Reading a Minibinder Interface on a PRORP Repeat Region

The surface the binder covers is a largely helical patch, with hydrophobic side chains in the middle and charged loops at the edges. It belongs to the pentacotripeptide-repeat region of a PRORP domain-containing protein from the NPAAA clade. A 69-residue minibinder lays its second and third helices across it. All structures and binding effects here are model predictions, not experimental findings.

Target: MGHVIWDEMHQKGCCPDENSYAVLIGGLIRQDRSGDACRYLEEMLEKGMKAPQLDYNKFASDISKTGNTFILEELARKMNFVGKFEESNILASWVVMMKKNAKRREPTKSASQFI

Starting binder: SDEEKEAILKLAGDNKIITQIILKIQVNAALFLQKIYDKLKDNDKLKKIVKSLIDFAESVVIELMKKLN

Folding the sequences together gives this model.
Amino acid sequence: MGHVIWDEMHQKGCCPDENSYAVLIGGLIRQDRSGDACRYLEEMLEKGMKAPQLDYNKFASDISKTGNTFILEELARKMNFVGKFEESNILASWVVMMKKNAKRREPTKSASQFI
Amino acid sequence: SDEEKEAILKLAGDNKIITQIILKIQVNAALFLQKIYDKLKDNDKLKKIVKSLIDFAESVVIELMKKLN
């Protein structure tokens, strides 16, 4: 066990890897810092790394509380583009719910005034 | 254990190589402890201890990643 860890350090000595980003992002989400987590997730995807296994529902829920649907839409699009369809669907479902709640507050249209 | 976290951060100092070594250790610890956490029953006292160790490792990772950026 110790020798395996030591060999990994020698092979990957200088740069944070996918596991480092996964632990970072997961920790930020658990600290209720999902905005910061979002920036690192985008950085990870830009570097061509695999999207980590996260609690994407908690992440999306936390972002939705800020009212910023644009961030979730952009992440869903990026996830879909790289083939992460399940994760994209989770994010997109939160966007749909946010837009549905906004529509319930829109004025009733008056276009149908005919008797 | 803010004192323990600060001691680890001071040990890393401004040395990028030492920082990356400590980062790798903490990342692997967090991943290993998460596997143990997932196998424990919710009412197990050990689960709370493992959770605290995960939180500590994640907190150190967050600070070390700041140093590398």

Every substitution is in the binder. Each mutant is made from the current lead and compared with it, beginning with the starting binder.

1. Binder Leu23, in helix 2, grazes target Ser20. Binder Glu58, in helix 3, rests against target Gly27 and forms a salt bridge with Arg30. Is predicted binding gained or reduced with Leu23→Met and Glu58→Arg? Result: Greatly reduced. The model finds no convincing way to dock the mutant. Placing a positive charge opposite Arg30 is a plausible cause, though the two substitutions cannot be separated.

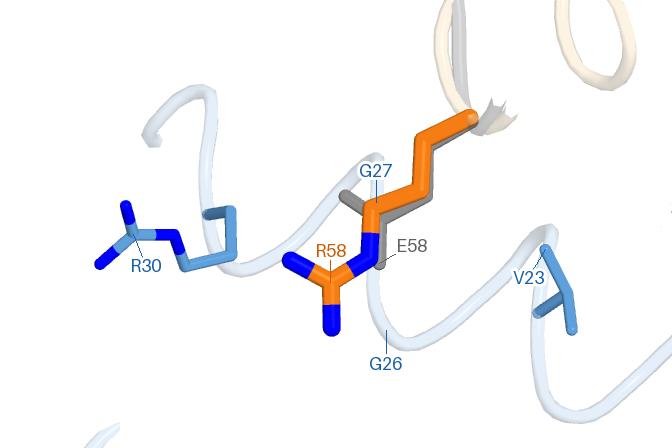
Glu58→Arg near target Val23, Gly26, Gly27 and Arg30, with the old side chain gray, the new one orange and target residues blue. Here and below, any dashes link polar atoms that lie close in one sampled model; the text counts only contacts that most of the models share.

2. Binder Ser59, in helix 3, just reaches target Gln31. Which bin does Ser59→His belong in: predicted stronger binder, weaker binder, or no change? Result: Weaker binder. Histidine makes the same marginal contact, so the contacts do not explain the loss.

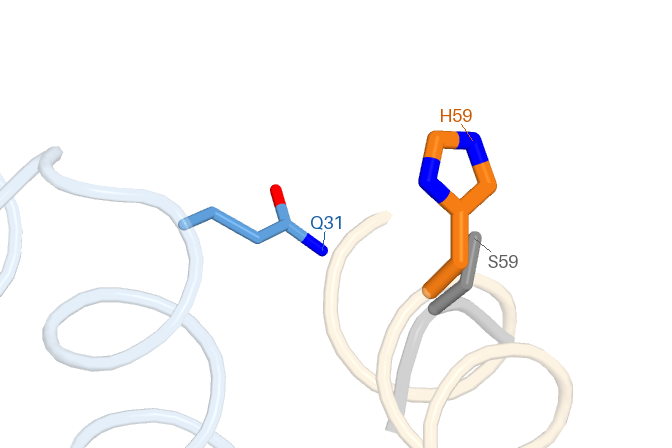
Ser59→His beside target Gln31.

3. Binder Gln34, in helix 2, brushes target Arg30, while Lys51, in helix 3, has no stable partner on the target. Do Gln34→Met and Lys51→Arg improve predicted binding? Result: Yes, and this mutant becomes the current lead. Met34 still only brushes Arg30, and Arg51 brings a like charge near it. Neither contact accounts for the gain, and neither substitution can claim it alone.

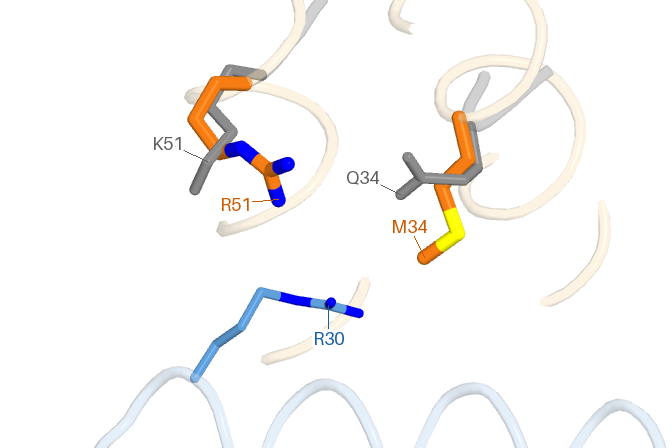
Gln34→Met and Lys51→Arg, with target Arg30.

4. Binder Glu58 lies against target Gly27 and pairs with Arg30. With Glu58→Phe, would the binder be expected to hold the target more firmly? Result: No, far less firmly. No reliable bound arrangement emerges. An aromatic ring cannot form the salt bridge, and it may also be too bulky for the space over Gly27.

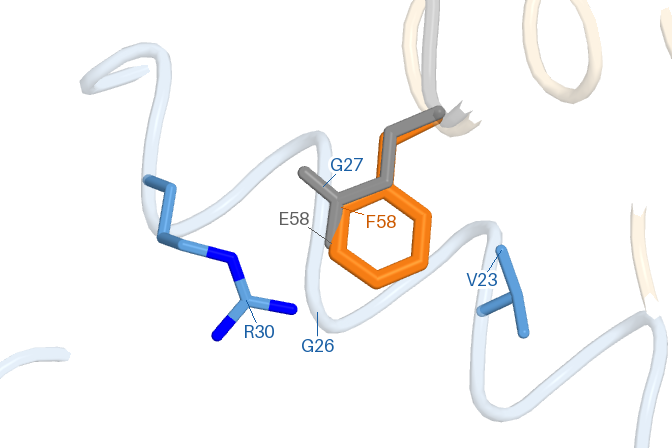
Glu58→Phe laid onto the earlier design's pose, near target Val23, Gly26, Gly27 and Arg30.

5. Binder Lys16, in helix 2, makes no lasting contact with the target. How does predicted affinity respond to Lys16→Pro? Result: It holds steady, and the current lead stays. Proline also sits clear of the target. It often disrupts helices, but this position appears to tolerate it.

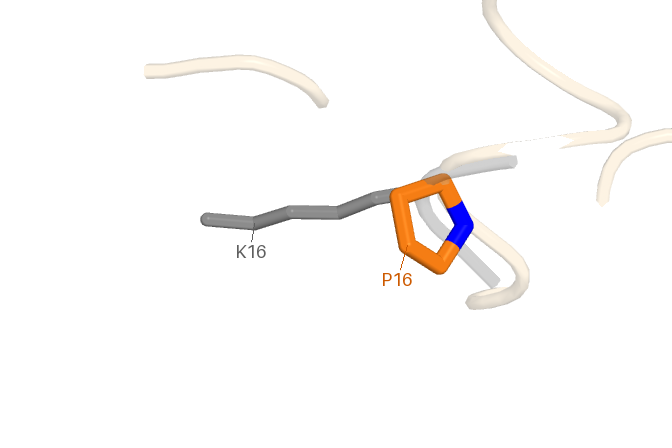
Lys16→Pro, with no target residue close enough to draw.

6. Binder Glu4, in helix 1, has no regular contact with the target. Would the Glu4→Pro mutant be predicted to outcompete the current lead? Result: Yes, plausibly it would, and it takes over as lead. Pro4 gains no target contact, so any benefit is presumably indirect. Proline often suits the first turn of a helix, where no backbone NH is needed for helical hydrogen bonding.

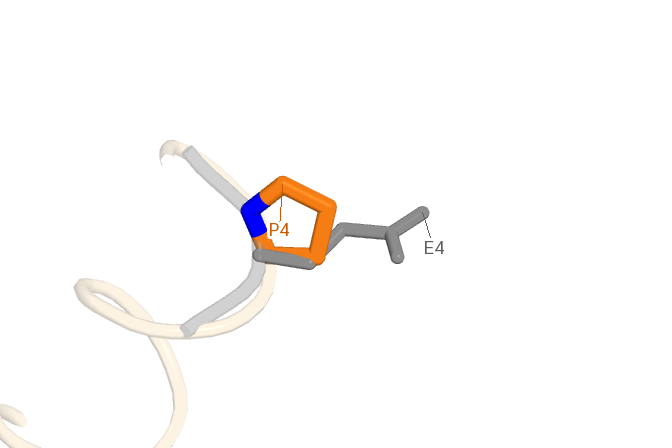
Glu4→Pro, with no target residue near enough to show.

7. Binder Arg51 holds its positive charge near target Arg30. Is predicted binding gained or reduced with Arg51→Glu? Result: Neither; it is essentially unchanged, and Arg51 stays. Glu51 removes the like-charge pairing but finds no stable partner, while binder Ser59 picks up a hydrogen bond to target Gln31. Charge at position 51 seems to matter little.

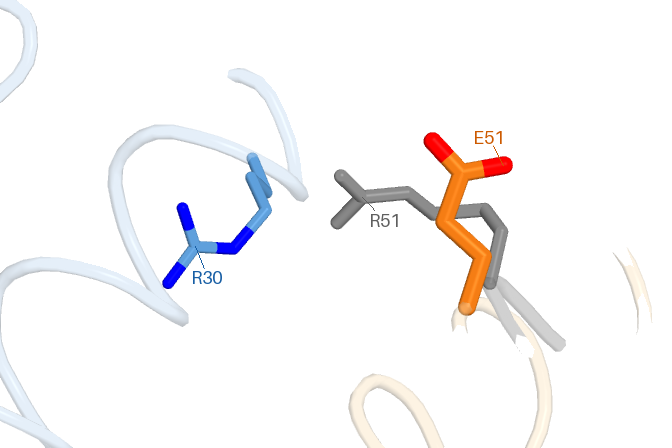
Arg51→Glu, with target Arg30.

8. Binder Lys66, late in helix 3, lay near the like-charged target Arg33 in the starting design, but has no consistent target contact in the current lead. Does Lys66→Pro sort as a predicted stronger binder, a weaker binder, or no change? Result: Stronger binder, and the new lead. Pro66 only skims target Tyr40, but binder Ile62 now also packs against target Gln31, and binder Met65 against target Ser20. Proline may reshape the end of the helix so that these neighbors settle closer.

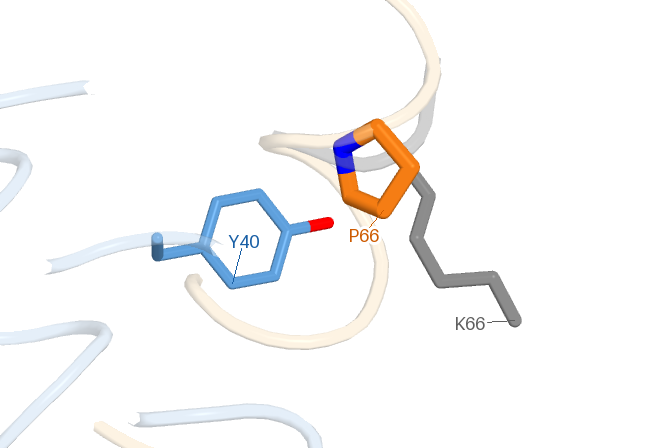
Lys66→Pro beside target Tyr40.

9. Binder Asn69, the last residue, lies in a loop and lightly contacts target Glu43. Does Asn69→Tyr improve predicted binding? Result: No, it is roughly neutral and is not kept. Yet tyrosine hydrogen-bonds to target Tyr21 and Glu43 and presses against Tyr40 and Glu43. Perhaps the cost of ordering a mobile chain end offsets these new contacts.

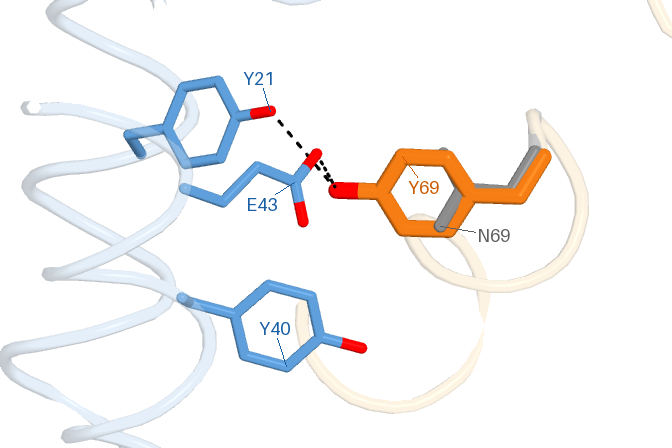
Asn69→Tyr among target Tyr21, Tyr40 and Glu43.

10. In helix 3, binder Val61 covers target Val23 and Leu24, and binder Met65 nestles among target Pro16, Ser20, Tyr21 and Leu24. With Val61→Ala and Met65→Arg, would the modelled grip be firmer? Result: No, much looser. The model cannot place this mutant with confidence. Alanine offers less hydrophobic surface, and arginine brings a charge to a mostly nonpolar site; either or both could be responsible.

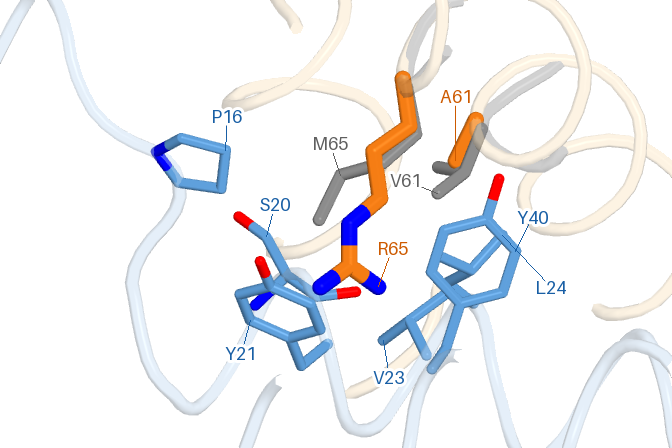
Val61→Ala and Met65→Arg laid onto the earlier design's pose, near target Pro16, Ser20, Tyr21, Val23, Leu24 and Tyr40.

11. Binder Lys24, in helix 2, forms a salt bridge with target Asp17. Binder Ile62, in helix 3, spans target Leu24, Gly27, Leu28 and Gln31. What happens to predicted affinity with Lys24→Leu and Ile62→Val? Result: It falls. The binder's new Leu24 loses the salt bridge and merely grazes target Lys12, while the shorter Val62 keeps its other partners but loses Gln31. Both losses could contribute.

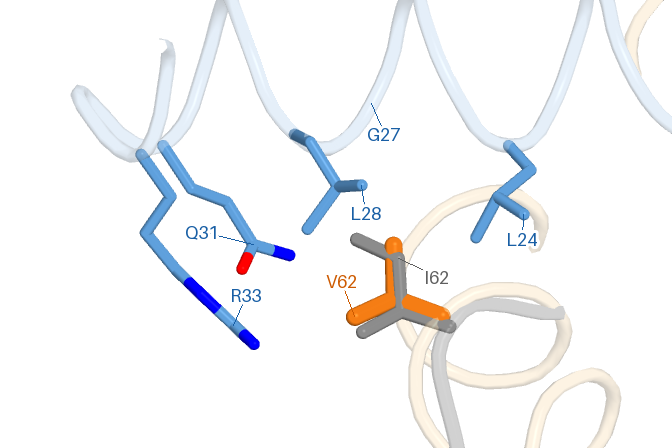
Ile62→Val near target Leu24, Gly27, Leu28, Gln31 and Arg33.

12. Binder Ala30, in helix 2, sits against target Val23, and binder Leu68, in helix 3, just reaches target Pro16. Would the mutant with Ala30→Met and Leu68→Met outcompete the current lead in the model? Result: No, plausibly it would lose by a wide margin. Met30 still meets Val23 and Met68 packs against Pro16, but binder Leu31 loses its hold on Val23. The longer side chain at position 30 may crowd its neighbor off, although this pair does not isolate the cause.

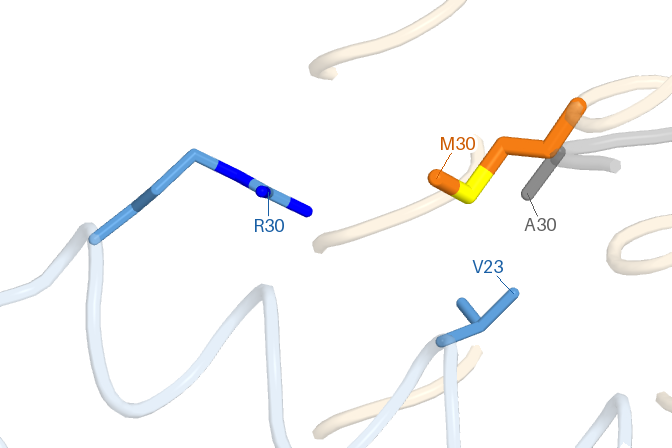
Ala30→Met near target Val23 and Arg30.

13. Binder Gln20, in helix 2, lies against target Cys14 and hydrogen-bonds to its backbone. Binder Glu58 contacts target Gly27 and bridges to Arg30. Is predicted binding gained or reduced with Gln20→Lys and Glu58→Asp? Result: Sharply reduced, with no trustworthy docked structure. Aspartate keeps the negative charge but is one carbon shorter and may not reach Arg30. Lysine may equally fail to reproduce the contact with Cys14, so the cause remains open.

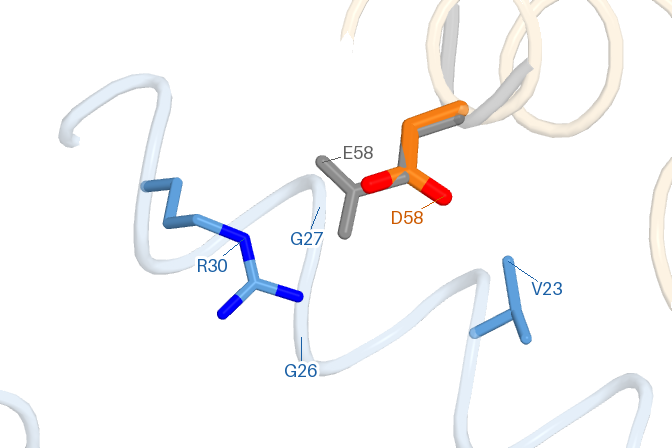
Glu58→Asp laid onto the earlier design's pose, near target Val23, Gly26, Gly27 and Arg30.

14. In the current lead, binder Glu58 still has target Gly27 and Arg30 as partners. Into which bin does Glu58→Trp go: predicted stronger binder, weaker binder, or no change? Result: Much weaker binder. The model settles on no dependable complex. As with phenylalanine, a large neutral ring replaces the carboxylate, suggesting that this site needs the charge, a slimmer shape, or both.

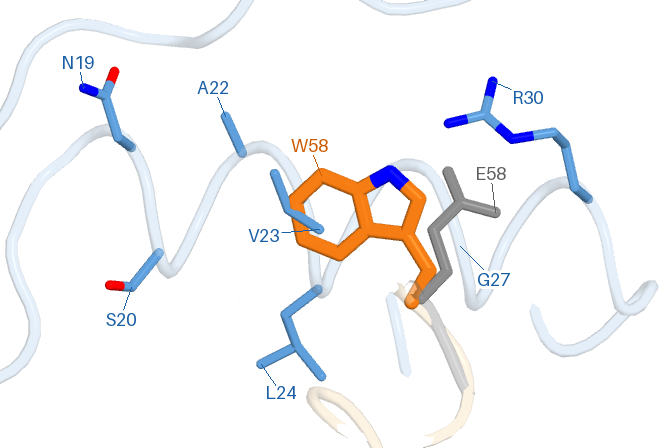
Glu58→Trp laid onto the earlier design's pose, near target Asn19, Ser20, Ala22, Val23, Leu24, Gly27 and Arg30.

15. The methyl group of binder Ala30 meets target Val23. Does Ala30→Leu improve predicted binding? Result: No, it makes it far worse. Leu30 still contacts Val23, and binder Leu68 even gains packing against target Pro16, so the contacts alone do not explain the drop. Together with the methionine mutant, it suggests that position 30 has room only for a small side chain.

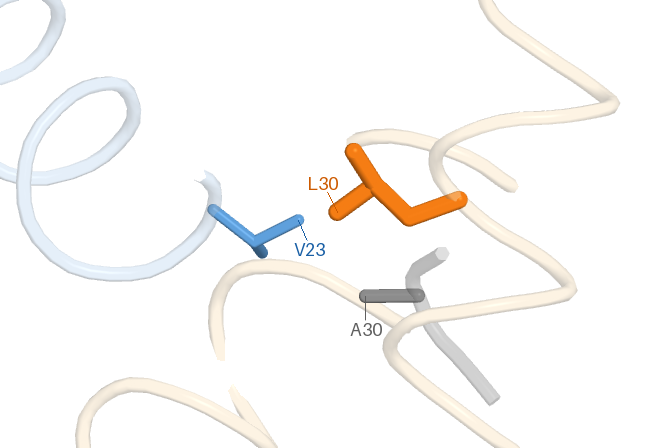
Ala30→Leu beside target Val23.

16. Binder Arg51 sits near the like-charged target Arg30, and binder Leu68 grazes target Pro16. With Arg51→Lys and Leu68→Ile, would the binder be predicted to hold on more firmly? Result: No, about as firmly as before, and the current lead stays. Lys51 has no lasting target contact, while Ile68 packs against Pro16. Restoring lysine at no evident cost hints that Met34 drove the gain in mutant 3, but the accompanying Ile68 prevents a clean conclusion.

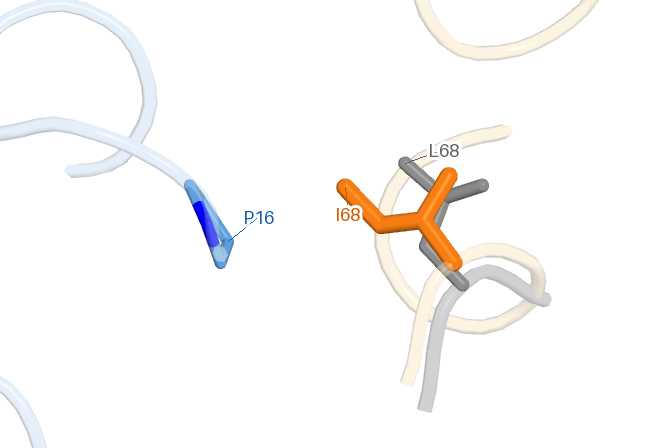
Leu68→Ile beside target Pro16.

The best design overall is mutant 8, which carries Glu4→Pro, Gln34→Met, Lys51→Arg and Lys66→Pro. It is predicted to bind far better than the starting binder, and its interface is modelled with confidence.

Final binder: SDEPKEAILKLAGDNKIITQIILKIQVNAALFLMKIYDKLKDNDKLKKIVRSLIDFAESVVIELMPKLN

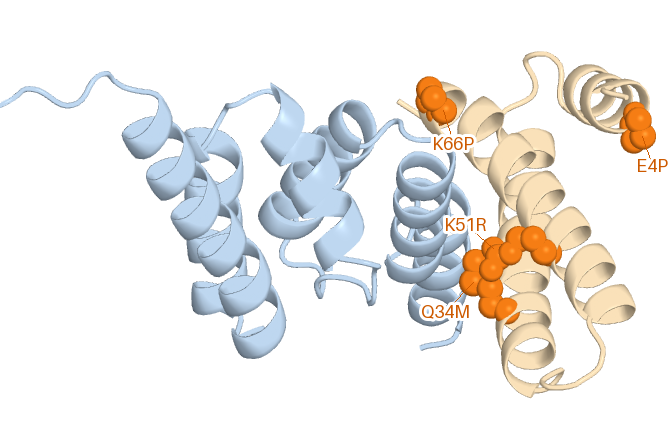
The whole final complex, with the target pale blue, the binder pale orange and the side chains that differ from the start as orange spheres.

What, then, does this target want? The predictions favor a hydrophobic center: binder Val27, Ala30 and Leu31 around target Val23, and binder Val61, Ile62 and Met65 around target Leu24. Around it they favor keeping binder Glu58 paired with target Arg30, binder Lys24 with target Asp17, and binder Gln20 with the backbone of target Cys14. The evidence is clearest for glutamate at 58 and alanine at 30; positions 20, 24, 61, 62 and 65 change only in pairs, and 27 and 31 are untested.

The predicted gains come from outside this center, with proline at binder positions 4 and 66 and the Met34 and Arg51 pair, whereas extra contacts at 68 and 69 bring no evident benefit. The predictions argue against replacing Glu58, enlarging Ala30, putting histidine at 59, or combining a smaller residue at 61 with a charge at 65.